Changing a minibinder against a Corynebacterium DUF306 protein

The target is a DUF306 domain-containing protein from Corynebacterium.

Target sequence: MLSLLLLLPGCGIISGGRNEALDGTWRFQDFGASAGPSSGNPGLIVTMTLDAGDVSGSTGVNSYQGTYTWKANGFFKFDELAVTERGGAPAAMVFERRFLDSIEDVRSYELVDTKLRLGDGDGGELLVFAPVP

Starting binder: MTIEERARRHFERVEPFEIDGERGLYLSTAAPATPATIKEALRRAIELLAASPEYDRARIPIPGPSYTVRLYRRRPRR

Backbone model:
Amino acid sequence: MLSLLLLLPGCGIISGGRNEALDGTWRFQDFGASAGPSSGNPGLIVTMTLDAGDVSGSTGVNSYQGTYTWKANGFFKFDELAVTERGGAPAAMVFERRFLDSIEDVRSYELVDTKLRLGDGDGGELLVFAPVP
Amino acid sequence: MTIEERARRHFERVEPFEIDGERGLYLSTAAPATPATIKEALRRAIELLAASPEYDRARIPIPGPSYTVRLYRRRPRR
């Protein structure tokens, strides 16, 4: 009987609950090979903050926010995403399109050497983020 | 309650669209597009997406004479 009442953290664990290693602010470092040719980030500050299934950040030009699901087996997927659409310099808009397209394709995550590496679920790497203290 | 009915609680117009093979709902109101109304549009967009499994993306154009939101239907699997 007690188990029902429990002590479980409730119904918020649909997205795999909190992962302290993922929670925090990350700064985009580079695209992976499966995101196409890398041109890097032309001096833009591109961020992703993860907090218990909620994501928010900046593409360098626009703000975004949404949700994600993760699992201990390495699954990661962004579920819903809302993004502002203001214009910026052509190079920044090309970067943003590639960044957001890569986000939509993410199906896996890996934490390696303090970096968060997001992948396509088939061994291809899409996005690499470094932690922000 | 349908997503259209939910959207009409906060937006004066709710219209279907198709752009480049993507389908969705265009939501708009006559309220001025200001930083405060854009923040509210983001919040309302997330609420609508969370309430409807058929939609997973929203875009909020900046600037414009009124604020608008486009909600996009989840793409079909192959």

All structures and binding effects here are computed rather than measured, so however plausible they look, they remain predictions.

1. The first change is R57K, in binder strand 3, where the arginine only grazes target L81 and E104. It leaves predicted binding essentially unchanged. The lysine forms a salt bridge with target E104, but binder R75 loses its own bridge to that residue, so one pairing probably just replaces another. The starting design remains the baseline.

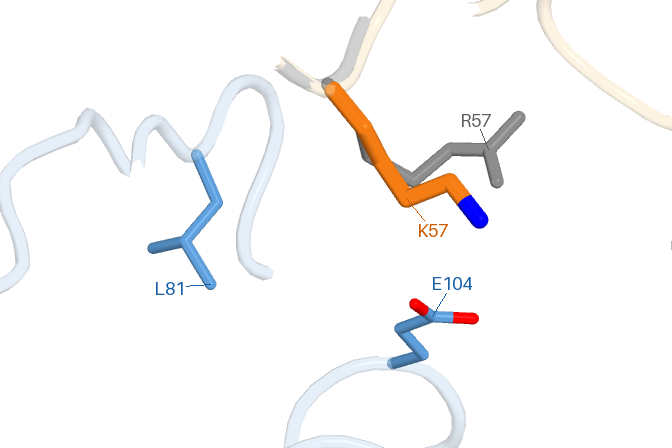
R57K beside target L81 and E104, with the old side chain gray, the new one orange and the target residues blue. Throughout, dashed lines are the polar contacts of just the one model drawn; some don't hold up in repeat predictions, and the text doesn't count them.

2. I62Q changes a binder loop residue that rests against target T84 and R86 and makes a backbone hydrogen bond with E85. Scored against the target, the variant shows no real change in predicted affinity and is set aside. Glutamine loses the T84 contact but keeps the others, which suggests that this side chain need not be hydrophobic.

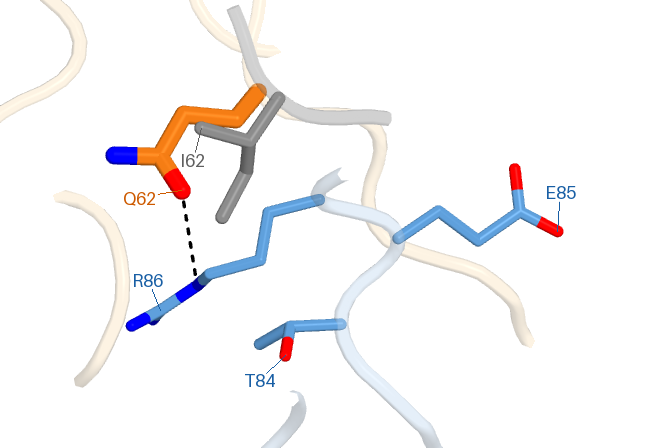
I62Q with target T84, E85 and R86.

3. R70W, in binder strand 4, replaces an arginine that forms a salt bridge with target E85. With this change in place, the binder is predicted to bind more loosely. Tryptophan finds no lasting contact, and binder R59 comes away from target V83. A new bridge from binder R78 to target D105 apparently cannot make up for these losses.

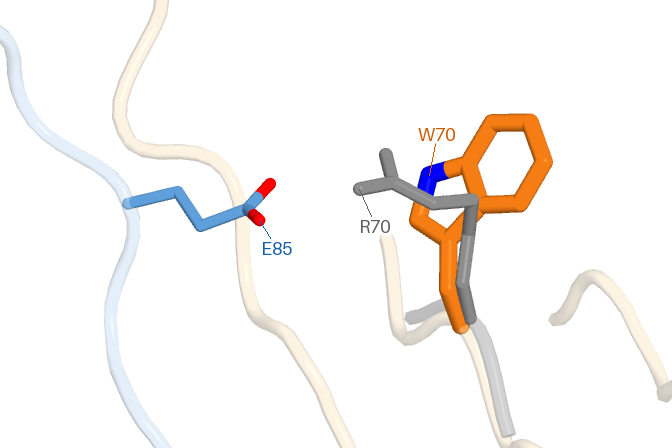
R70W with target E85.

4. R70E puts a glutamate in place of the same arginine, the partner of target E85. It greatly weakens predicted binding, and the variant has no reliably modelled bound position. Charge is a likely explanation for both results here: tryptophan removes an attraction to E85, while glutamate turns it into a repulsion.

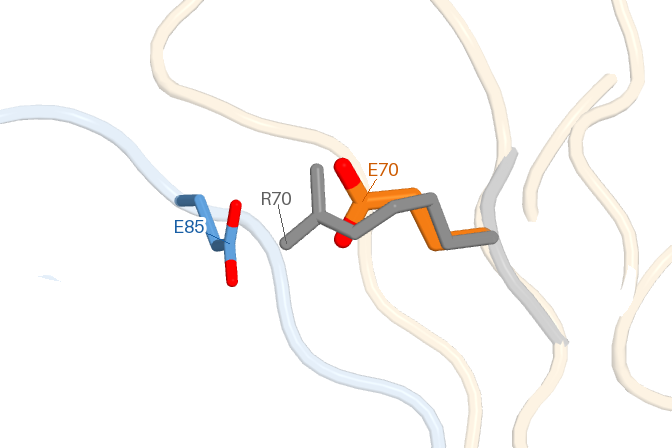
R70E laid onto the baseline's pose, with target E85.

5. I62A shortens the binder loop residue that lies along target T84, E85 and R86. The computed result is a large loss in affinity, with no trustworthy picture of the complex. Since glutamine is tolerated, alanine may simply be too small to support the loop in this position.

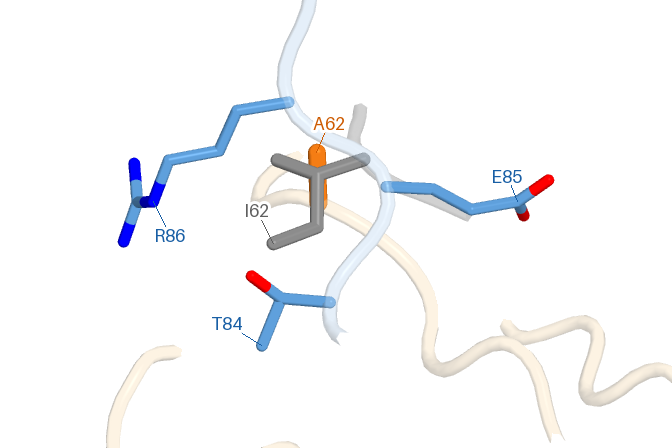
I62A with target T84, E85 and R86.

6. K39E and E40A come together in binder helix 2, where neither original residue has a steady target contact. Once both are made, the binder is predicted to bind more tightly, and this variant becomes the baseline. Neither new residue steadily touches the target either, and binder R59 loses its salt bridge to target E85. The contacts do not explain the gain, and neither change can be credited alone.

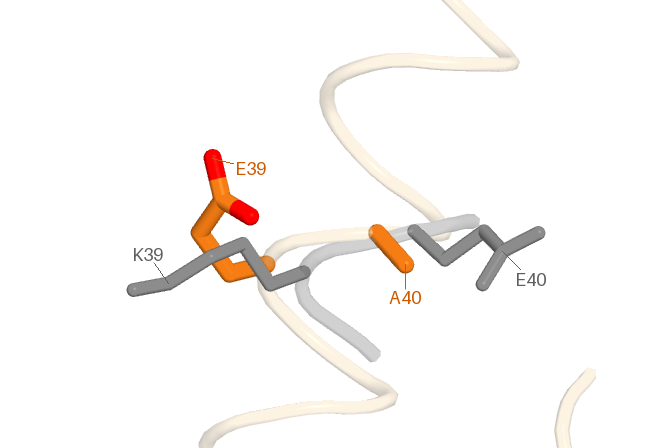
K39E and E40A, with no target residue near enough to be drawn.

7. I38V trims a residue in binder helix 2 that brushes target T84 and R86. It leaves modelled binding about where it was, so isoleucine stays. Valine keeps only the faint contact with T84, and the missing methyl group probably contributes little at this edge of the interface.

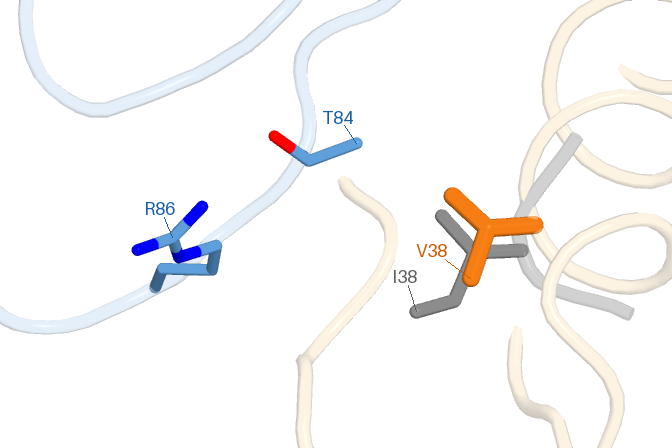
I38V with target T84 and R86.

8. P61R replaces a proline in binder strand 3 that lightly touches target E85. The variant shows a gain in predicted affinity and becomes the baseline. The arginine's contact with E85 is also slight, but its surroundings shift: binder R59 regains its bridge to E85, binder I46 reaches target E80, and binder I62 loses both its T84 contact and its backbone bond to E85. Added positive charge near an acidic residue may help, as may freeing the strand from proline's constraints.

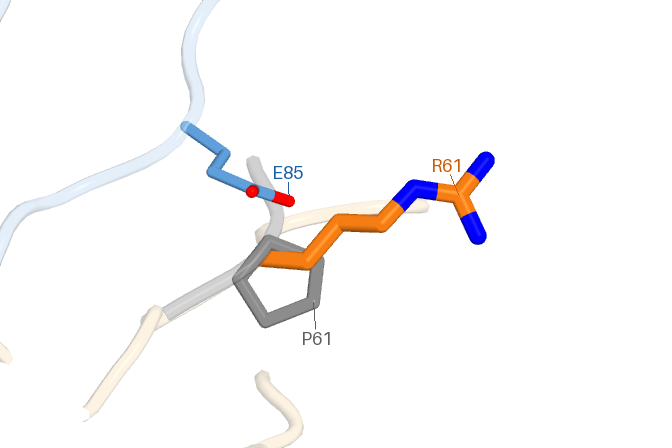
P61R with target E85.

9. L49V shortens a residue in binder helix 2 that sits against target E80. With valine there, the binder is expected to bind much as before, and the baseline keeps leucine. Valine still reaches E80, binder A50 joins it, and binder L42 meets target S63. The helix seems able to accommodate either side chain.

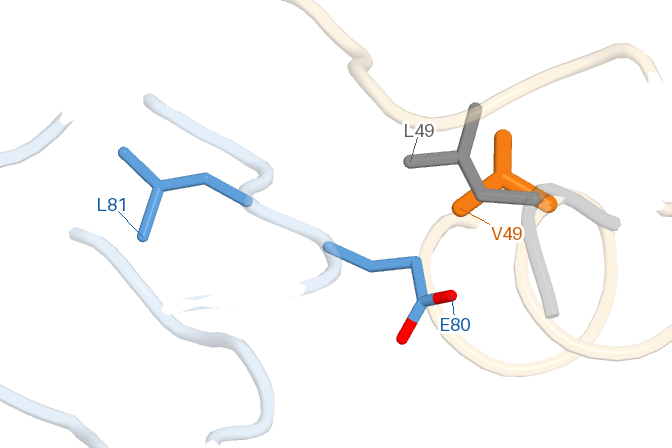
L49V with target E80 and L81.

10. D56E lengthens an acidic residue in binder strand 3 whose backbone hydrogen-bonds to that of target L81. It weakens predicted binding. The bond survives and the charge is the same, so the contacts offer no explanation. The shorter aspartate may suit the local shape of the binder better.

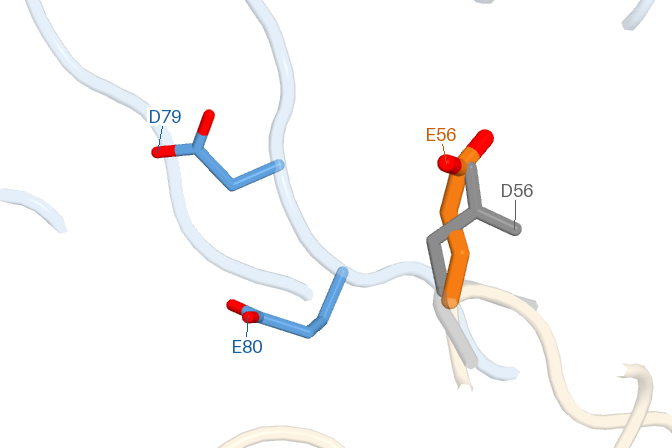
D56E with target D79 and E80.

11. A58V and I60L both alter binder strand 3. A58 pairs through its backbone with target L81 and V83 and lies against A82, while I60 pairs with V83 and E85 and lies against T84. The variant shows a large loss in computed affinity and cannot be placed on the target with confidence. Extra bulk at 58 or different branching at 60 could disturb the strand pairing, but the two effects cannot be separated.

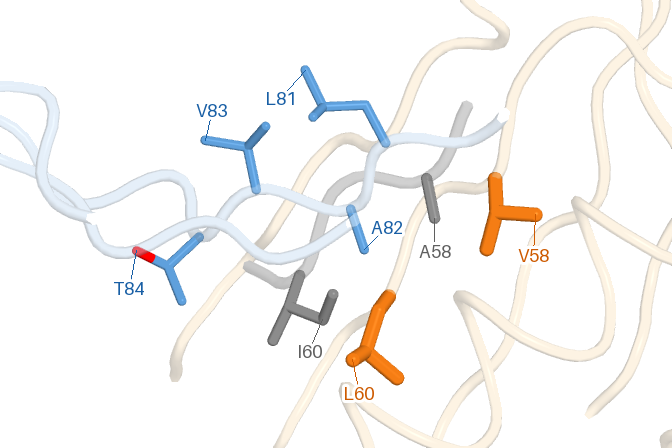
A58V and I60L laid onto the baseline's pose, with target L81, A82, V83 and T84.

12. A58I enlarges the same alanine next to target A82, and R75K replaces a binder loop arginine that bridges to target E104. With both in place, the binder is predicted to bind far more loosely, and no dependable bound arrangement emerges. This variant and the previous one both put a branched side chain at 58, which makes crowding there a reasonable suspect, although neither isolates it.

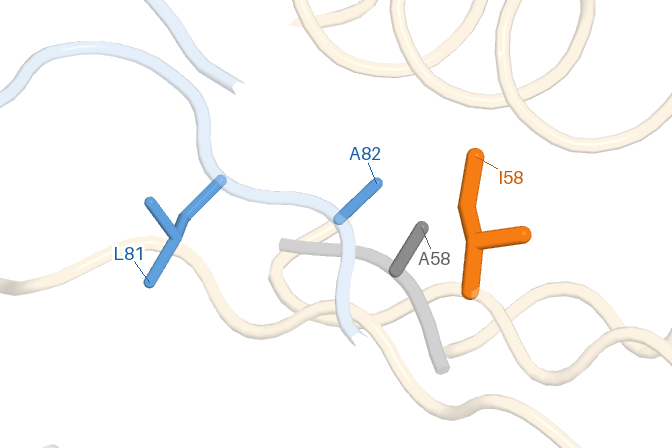
A58I laid onto the baseline's pose, with target L81 and A82.

13. I46V removes a methyl group from a residue in binder helix 2 that contacts target Q65, G66, E80, L81 and A82. It strengthens predicted binding and joins the baseline. Valine touches only Q65 and G66, while binder L42 gains a contact with target S63. The smaller side chain may let the helix settle more comfortably against the target's strands, so touching more residues need not mean a better fit.

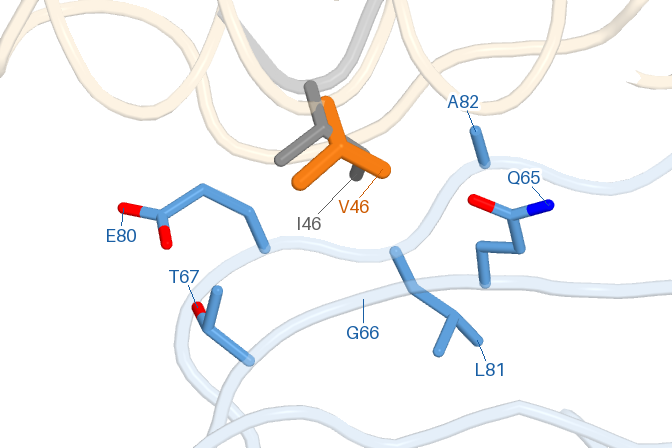
I46V with target Q65, G66, T67, E80, L81 and A82.

14. R57I puts a hydrophobic residue in place of the binder arginine that skims target L81 and E104. The predicted result is a large loss in affinity. Isoleucine does settle against L81, but binder D56 loses its backbone bond to that residue, binder R59 leaves target V83, and binder R75 loses its bridge to E104. Binder R77 also ends up near the like-charged target R107, and a new contact between binder A50 and target E80 does not compensate. Given that lysine is tolerated, position 57 seems to favor a long, flexible, positive side chain.

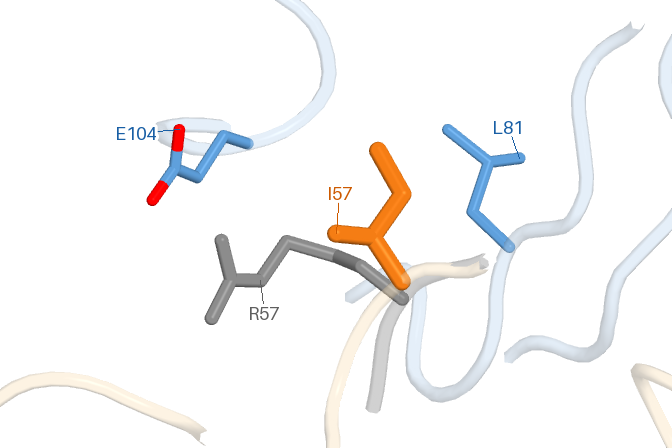
R57I with target L81 and E104.

15. R59E reverses the charge of a residue in binder strand 3 that lies across target V83 and E85. Once it is made, the binder is expected to bind far more loosely, and its position on the target becomes uncertain. The arginine bridges to target E85 and E104 in the starting design, so a glutamate here probably meets repulsion.

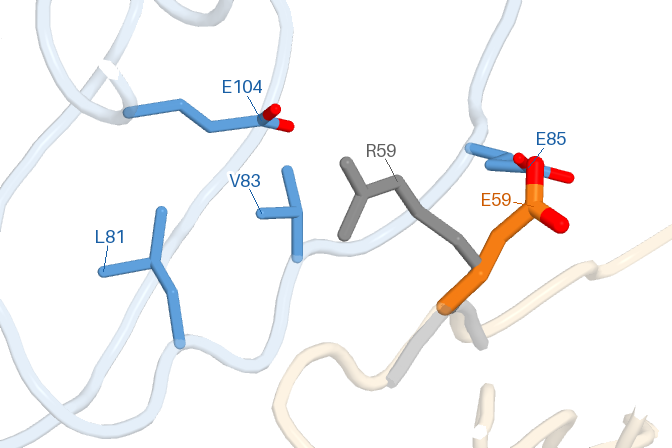
R59E laid onto the baseline's pose, with target L81, V83, E85 and E104.

16. D56E returns alongside R59Y, changing the binder residues that bond to the backbone of target L81 and rest on V83 and E85, respectively. Together they weaken predicted binding. E56 loses the backbone bond, Y59 keeps only the E85 contact, and binder R57 moves onto L81 and takes over the E104 bridge from binder R75. D56E is already unfavorable alone on an earlier baseline, so the tyrosine's share is unclear.

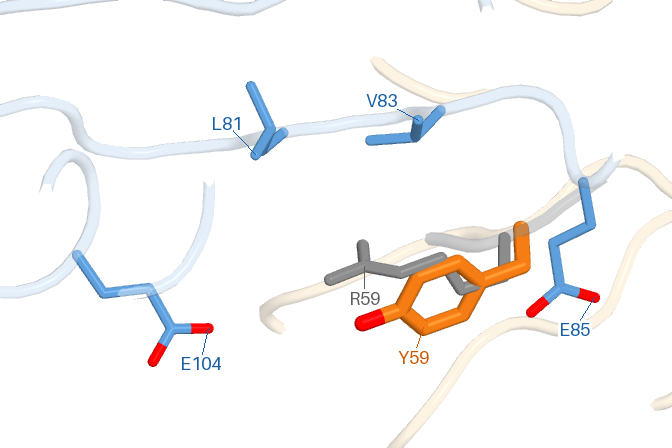
R59Y with target L81, V83, E85 and E104.

17. R43L replaces an arginine in binder helix 2 that just reaches target Q65, and I62E replaces the loop isoleucine resting on target R86. The variant shows no appreciable change in computed affinity and is not kept. Leucine makes fuller contact with Q65, while glutamate finds no stable partner, even in the positive R86. A gain and a loss may cancel, or both changes may be nearly neutral.

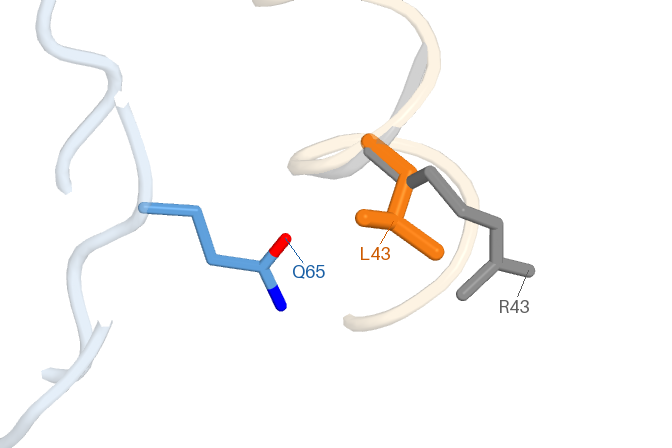
R43L with target Q65.

The best design overall is variant 13, which carries K39E, E40A, I46V and P61R. It is predicted to bind far better than the starting design, and its interface is modelled with confidence.

Final binder: MTIEERARRHFERVEPFEIDGERGLYLSTAAPATPATIEAALRRAVELLAASPEYDRARIRIPGPSYTVRLYRRRPRR

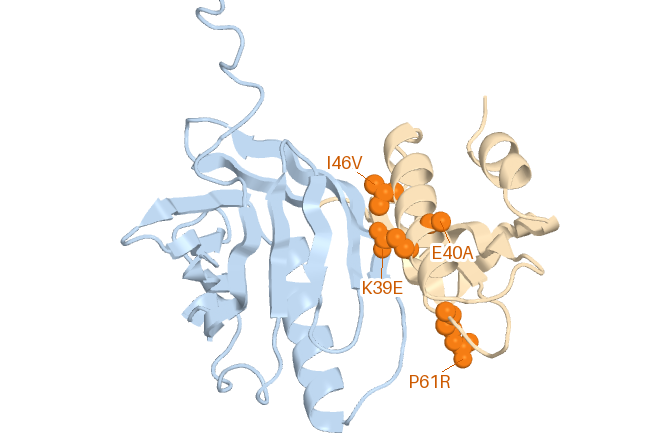
The final complex, with the target pale blue, the binder pale orange and the side chains that differ from the start as orange spheres.

For this target, the predictions favor a binder strand that pairs backbone to backbone with target L81, V83 and E85, here through binder D56, A58 and I60. Aspartate is preferred to glutamate at 56. A small alanine at 58 and isoleucine at 60 are the safest choices, although the evidence for both comes from paired changes.

Beside that strand, the models favor a hydrophobic helix face, with binder L42 against target S63, Q65 and A82 through T84, V46 against Q65 and G66, and L49 against E80. Valine fares better than isoleucine at 46, while 49 accepts leucine or valine. Binder E39 hydrogen-bonds to target Q65 in the final model, though that bond is absent when the change first appears.

Around target E85 and E104, the predictions favor long, positive binder side chains: arginine or lysine at 57, and arginine at 59, 61 and 70, with R75 supplying the final bridge to E104. Positions 57 and 70 appear to matter even though neither has a firm contact in the final model. Binder position 62, next to target R86, tolerates a polar residue but seems to need more than alanine. The changes to avoid, on these predictions, are acidic residues at 59 or 70, isoleucine at 57, tryptophan at 70 and, probably, added bulk at 58.